Designing a minibinder against a bacterial DUF2795 domain-containing protein

Target sequence: MPEFYPPEPESDKKYPFGTKAILSVFKETKFPITRQEILQNYGNKEVEYKTGETMKVSEIFGDTKVDKFNSPDDLVQVFHEKLSQQ

Starting binder: MVEELRRKQERLFRRLKRIYEKEAKKYEPLMDDDMLDFMWNLFYDLEYMGKLIDRNKDNPEKIKSIREWYEQTKKSLNKFIKKLEEIARKQ

Predicted complex (target, then binder):
Amino acid sequence: MPEFYPPEPESDKKYPFGTKAILSVFKETKFPITRQEILQNYGNKEVEYKTGETMKVSEIFGDTKVDKFNSPDDLVQVFHEKLSQQ
Amino acid sequence: MVEELRRKQERLFRRLKRIYEKEAKKYEPLMDDDMLDFMWNLFYDLEYMGKLIDRNKDNPEKIKSIREWYEQTKKSLNKFIKKLEEIARKQ
């Protein structure tokens, strides 16, 4: 279950999916992190947000009003708010 | 209203856990990587959804966004169940 930070079984999938992808991309990130640091250091990373469709991290976080992220929870929240706008 | 969303999220999470234990676990070797990734993402979605409902319970705009996320997650679970039924039918 996700409550432990051990990985589920390994996958050869090129782009990680959804919420799991956000957590994976930022796995080694030290919090807090700013929106600008996200764009600079992670902007070109891609996540699959539905079958066969990807979005760059820069597209997810580039126009949010949130400037500082204190935990992975804040990243997941902004991600799903962006999807809601689609 | 927020309490209702939280109860819906808890019920959907229990449904996912039950499907995993009764059906998906035994067919796991037959799932391709996309299907496995999709299934485990449902667990992450529902875990974080519960946390974020609790954290944002006093913010109507954020709760509205989480409700839309819940509806999409419910649709995703139903799609996963249909795919699982297709695998089971072939056995």

All structures and outcomes below are unverified predictions from a structural model, not measurements.

1. The starting binder, serving as the current lead, received F43Y, L52R, R55Y and W69G. L52 had packed on target V76 and Q77, R55 had paired with target D74, W69 had rested on target V76 and H80, and F43 had no steady contact. Introducing these mutations was predicted to lower binding sharply. No reliable pose emerged, perhaps because hydrophobic packing and a salt bridge were removed together.

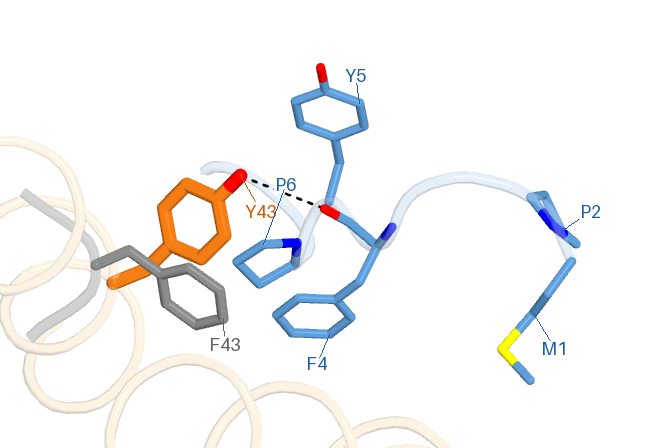
F43Y near target F4, Y5 and P6, with the old side chain gray, the new one orange and target residues blue. Dashes in these pictures mark polar contacts in a single prediction; the text goes by what most predictions agree on, which may be fewer bonds.

2. Next came D33Y, D45F, Y48F and R55A. D33 had sat near the like-charged target D12. D45 had hydrogen-bonded to target T19 and H80, Y48 had packed on target T19, L23, D73 and V76, and R55 had paired with target D74. Predicted affinity went far down. The binder could not be placed confidently, plausibly because F45 and A55 could not supply the original polar contacts.

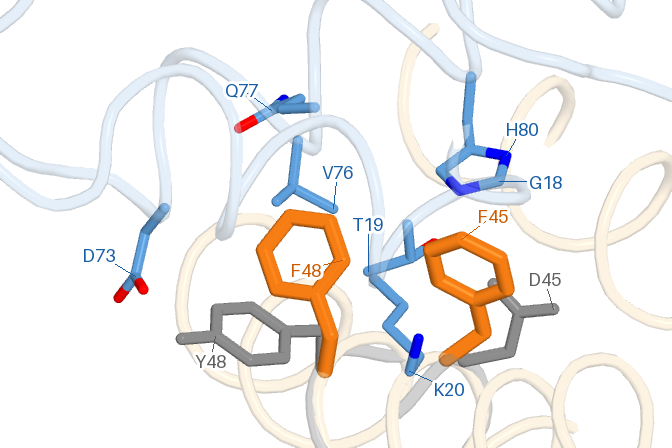
Y48F and D45F, overlaid on the earlier pose, near target T19, D73, V76 and H80.

3. This variant combined N41Y, Y44I, K51E and N56F. N41 had hydrogen-bonded to the target backbone at T19 and K20, Y44 had covered target T19, K20 and L23, and K51 and N56 had met target D73 and Q77, respectively. The variant was predicted to bind much less tightly. Its pose was uncertain, but a bulky ring at 41 and an acid facing target D73 were plausible liabilities.

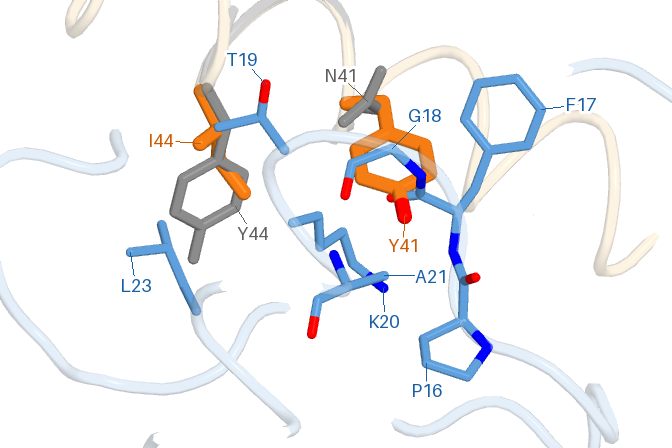
N41Y and Y44I, overlaid on the earlier pose, near target F17, T19, K20 and L23.

4. The mutations were D37V, Y44L, S65F and I66F. D37 had contacted target K13, F17 and K20, and Y44 target T19, K20 and L23. S65 had grazed target H80, E81 and S84, while I66 had no steady partner. With these in place, predicted binding improved, and the variant became the current lead. V37 packed on target F17, L44 kept the tyrosine's partners, F65 settled onto the residues serine had grazed, and F66 brushed target Q77. Added nonpolar packing may explain the gain, though no mutation was tested alone.

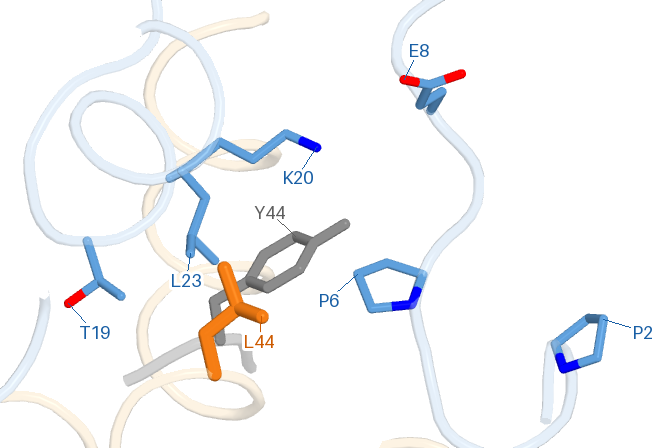
Y44L near target T19, K20 and L23.

5. E47V, K51Y, R55N and N56L altered residues that had made hydrogen bonds or salt bridges with target Y5, D73, D74 and Q77, respectively. For this binder, the set was predicted to hinder binding severely. No dependable pose remained. Removing the positive charges opposite the target's adjacent aspartates was a likely contributor.

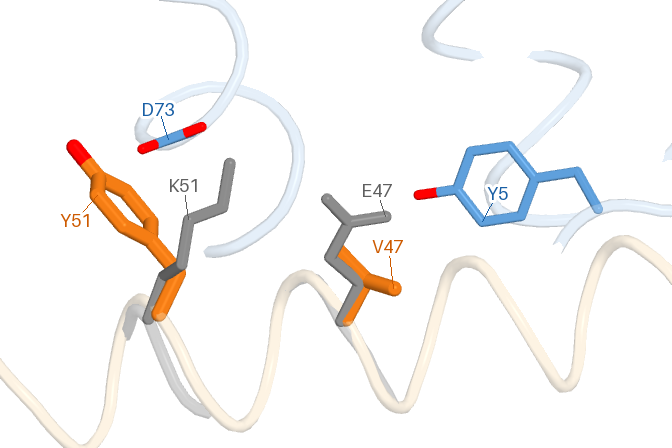
E47V and K51Y, overlaid on the earlier pose, near target Y5 and D73.

6. F43M was paired with E47L. In the current lead, F43 had packed on target F4, Y5 and P6, and E47 had hydrogen-bonded to target Y5. Introducing the pair was predicted to weaken binding greatly. M43 retained target F4 and P6, while L47 lay against target M1 and P2. Neither held target Y5, which may have mattered.

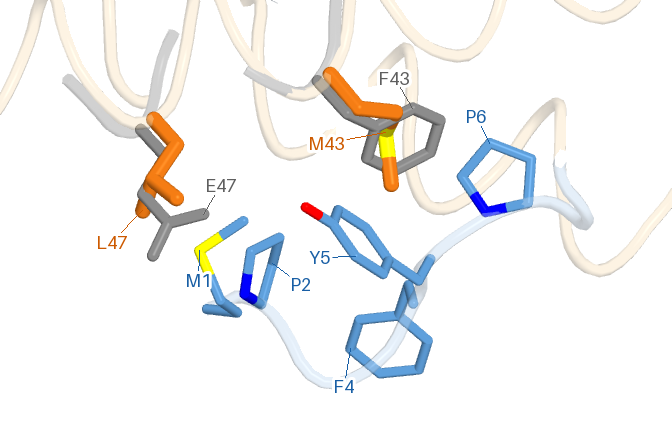
F43M and E47L near target M1, P2, F4, Y5 and P6.

7. This variant carried K17S, D33V, L36Y and K62N. K17 and L36 had packed on target F4 and P9, and D33 and K62 had formed salt bridges with target K14 and E81. Predicted affinity went down. S17 and Y36 gained hydrogen bonds to the target backbone, but these apparently did not offset the loss of the salt bridges and of several contacts with target F17.

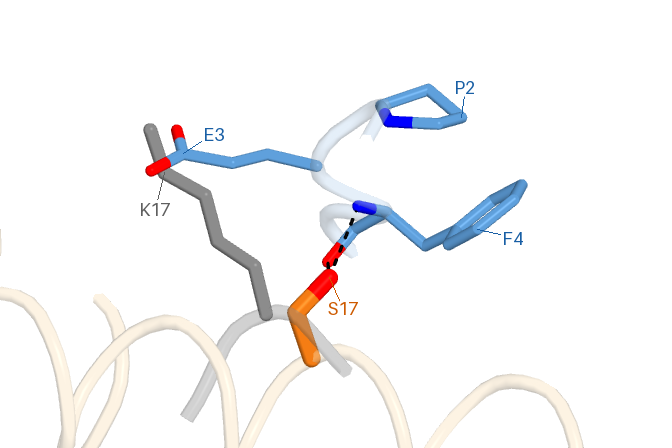
K17S near target P2, E3 and F4.

8. Y20K and D45R replaced a ring that had packed on target P6 and an acid that had hydrogen-bonded to target T19 and H80. The variant was expected to bind far less tightly. The model found no convincing pose. Like phenylalanine earlier, arginine at 45 may have been too large and unable to accept those hydrogen bonds, although Y20K could also have contributed.

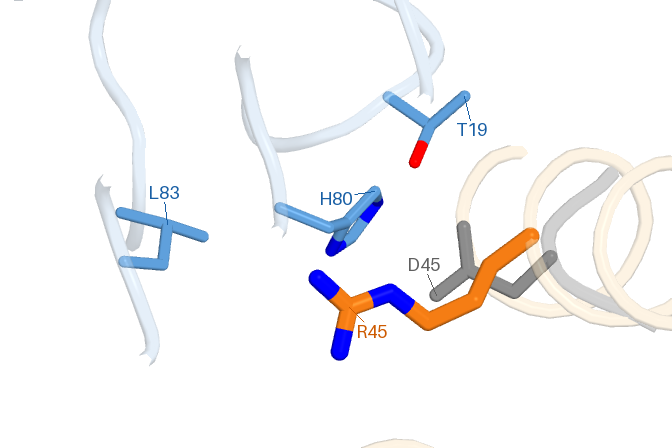
D45R, overlaid on the earlier pose, near target T19, H80 and L83.

9. E21L, L36A, W40R and L52E followed. E21 had no steady contact, L36 had touched target P9, W40 had spanned target P6 through P9 and K20, and L52 had packed on target D73 and Q77. With these in place, the target was predicted to be engaged far less well. The pose was unresolved, but R40 near target K20 and E52 near target D73 could each have caused repulsion.

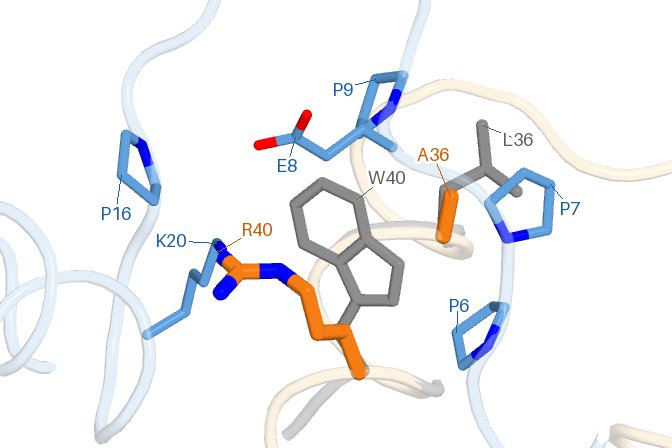
W40R and L36A, overlaid on the earlier pose, near target P6 through P9 and K20.

10. The next set was E28G, L36F, L44A and K62L. E28 and L36 had rested on target P7 and P9, L44 on target T19, K20 and L23, and K62 had paired with target E81. These mutations were expected to hinder binding greatly. No pose could be trusted. Alanine may have left a gap at 44, L62 could form no salt bridge, and glycine may have loosened the first helix.

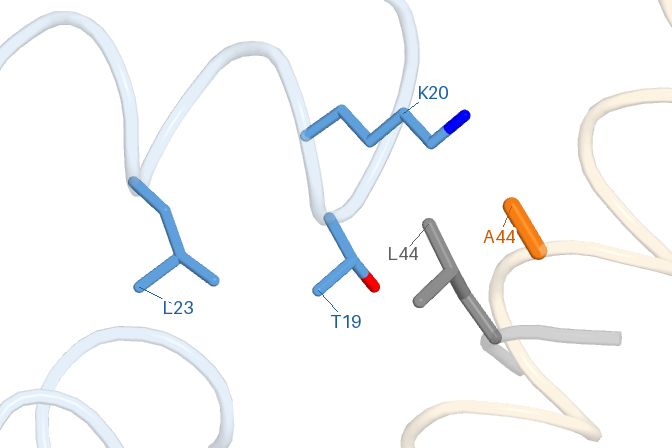
L44A, overlaid on the earlier pose, near target T19, K20 and L23.

11. F43L and K62R changed the ring lying on target F4, Y5 and P6 and the lysine paired with target E81. Introducing them lowered predicted binding sharply. R62 kept the salt bridge and added packing on target Q77, whereas L43 only grazed target Y5. Lost packing at 43 therefore seemed the likelier cause.

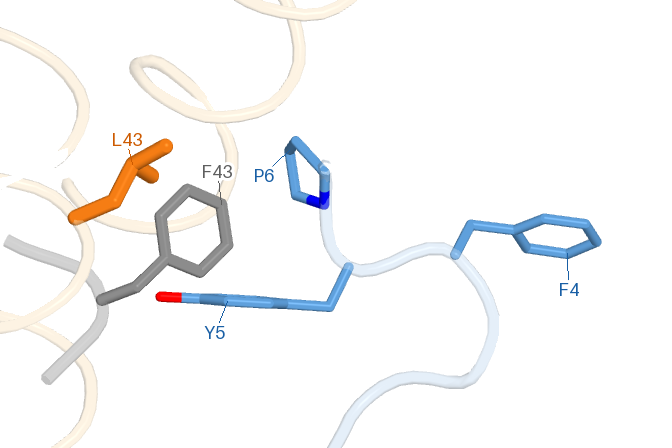
F43L near target F4, Y5 and P6.

12. F38L and K51R altered a ring that had packed on target F17 and a lysine that had paired with target D73. Predicted affinity went up, and this variant became the current lead. L38 made only slight contact with target F17, and R51 kept the salt bridge. Binder D33 and E68 gained hydrogen bonds to target S11 and S84. Arginine's broader charged group may have suited the aspartate, though the local contacts did not explain the gain.

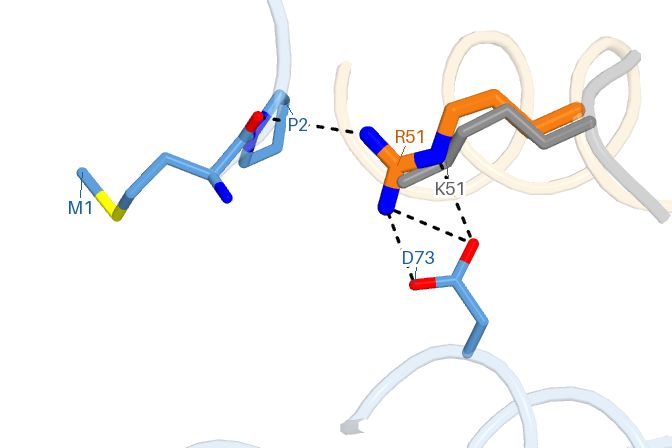
K51R near target M1, P2 and D73.

13. D34A was combined with the reversal R51K. D34 had lightly touched target F17 and T51, and R51 had paired with target D73. The variant was predicted to bind less tightly. A34 still brushed target F17 and K51 kept the salt bridge, but binder V37 and W40 lost packing on target P16 and P6. This fitted a preference for arginine at 51 without isolating it.

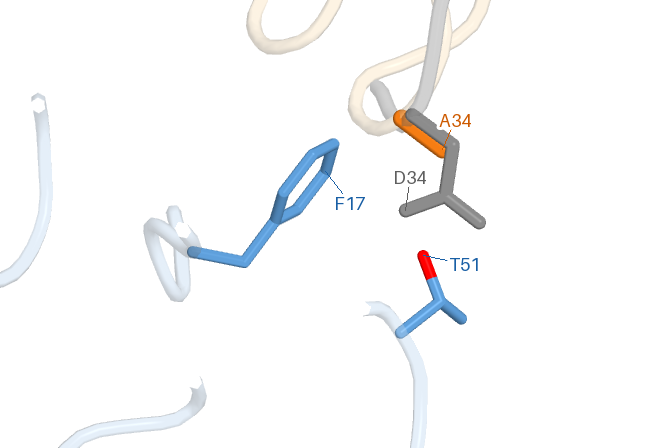
D34A near target F17 and T51.

14. L44H and F65Y replaced the leucine on target T19, K20 and L23 and the phenylalanine on target H80, E81 and S84. With both in place, modelled binding was much worse. H44 lost target T19, Y65 lost target H80, and binder N41 lost its backbone hydrogen bonds to target T19 and K20. The more polar side chains may have fitted these patches poorly.

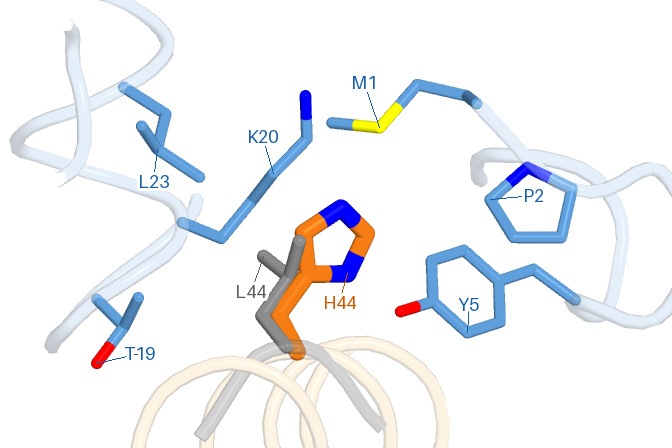
L44H near target T19, K20 and L23.

15. N41S and E47D shortened two side chains. N41 had hydrogen-bonded to the target backbone at F17, T19 and K20, and E47 had sat near the like-charged target E3. For this binder, the pair was predicted to hinder binding severely. D47 gained a hydrogen bond to target Y5, but S41 merely packed on target Y15. Serine was probably unable to reproduce the amide's backbone bonds.

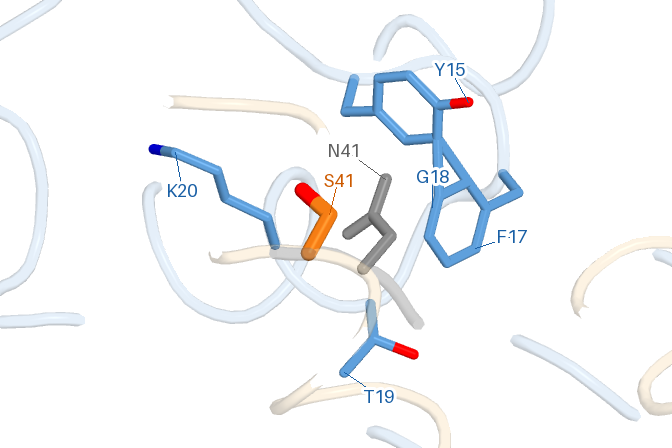
N41S near target Y15, F17, T19 and K20.

16. E28R and W40E changed a residue that had grazed target P7 and a ring that had covered target Y5, P6, E8, P9 and K20. Introducing them raised predicted binding, and the variant became the current lead. R28 packed on target E8, while E40 formed a salt bridge with target K20 despite lying near the acidic target E8. Better charge matching may have outweighed the lost tryptophan packing.

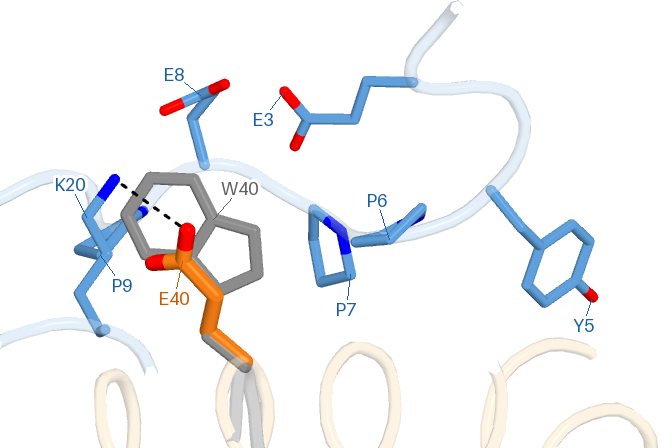
W40E near target P6, E8, P9 and K20.

Variant 16 was the best overall, with predicted binding far better than at the start. It carried E28R, D37V, F38L, W40E, Y44L, K51R, S65F and I66F.

Final binder: MVEELRRKQERLFRRLKRIYEKEAKKYRPLMDDDMLVLMENLFLDLEYMGRLIDRNKDNPEKIKFFREWYEQTKKSLNKFIKKLEEIARKQ

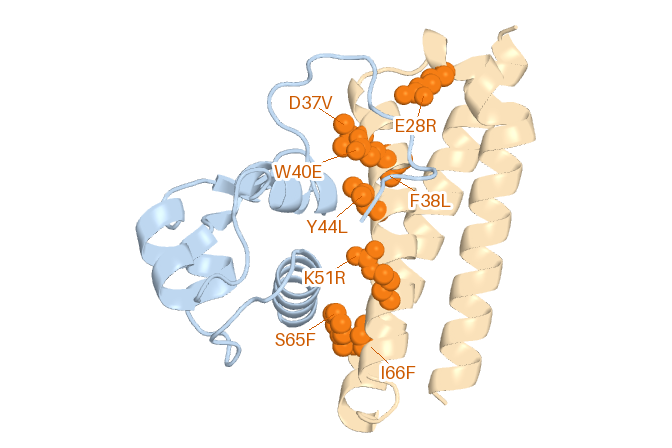
The final complex, with the target pale blue, the binder pale orange and side chains that differ from the start as orange spheres.

Because mutations always came in groups, preferences at single positions remained inferences. At the center of the interface, the predictions favored compact hydrogen-bonding side chains: binder N41 for the target backbone at F17, T19 and K20, and binder D45 for target T19 and H80. Around these they favored hydrophobic packing, with binder V37 on target F17, F43 on target P6, L44 and Y48 on target L23, L52 on target Q77, and F65 and W69 on target H80. They also favored complementary charges, with binder E40 facing target K20, and binder R51, R55 and K62 facing target D73, D74 and E81.

The predictions argued against variants that replaced N41 or D45, removed the phenylalanine at 43, put alanine or histidine at 44, or neutralized or reversed the positive charges facing the target's acidic residues.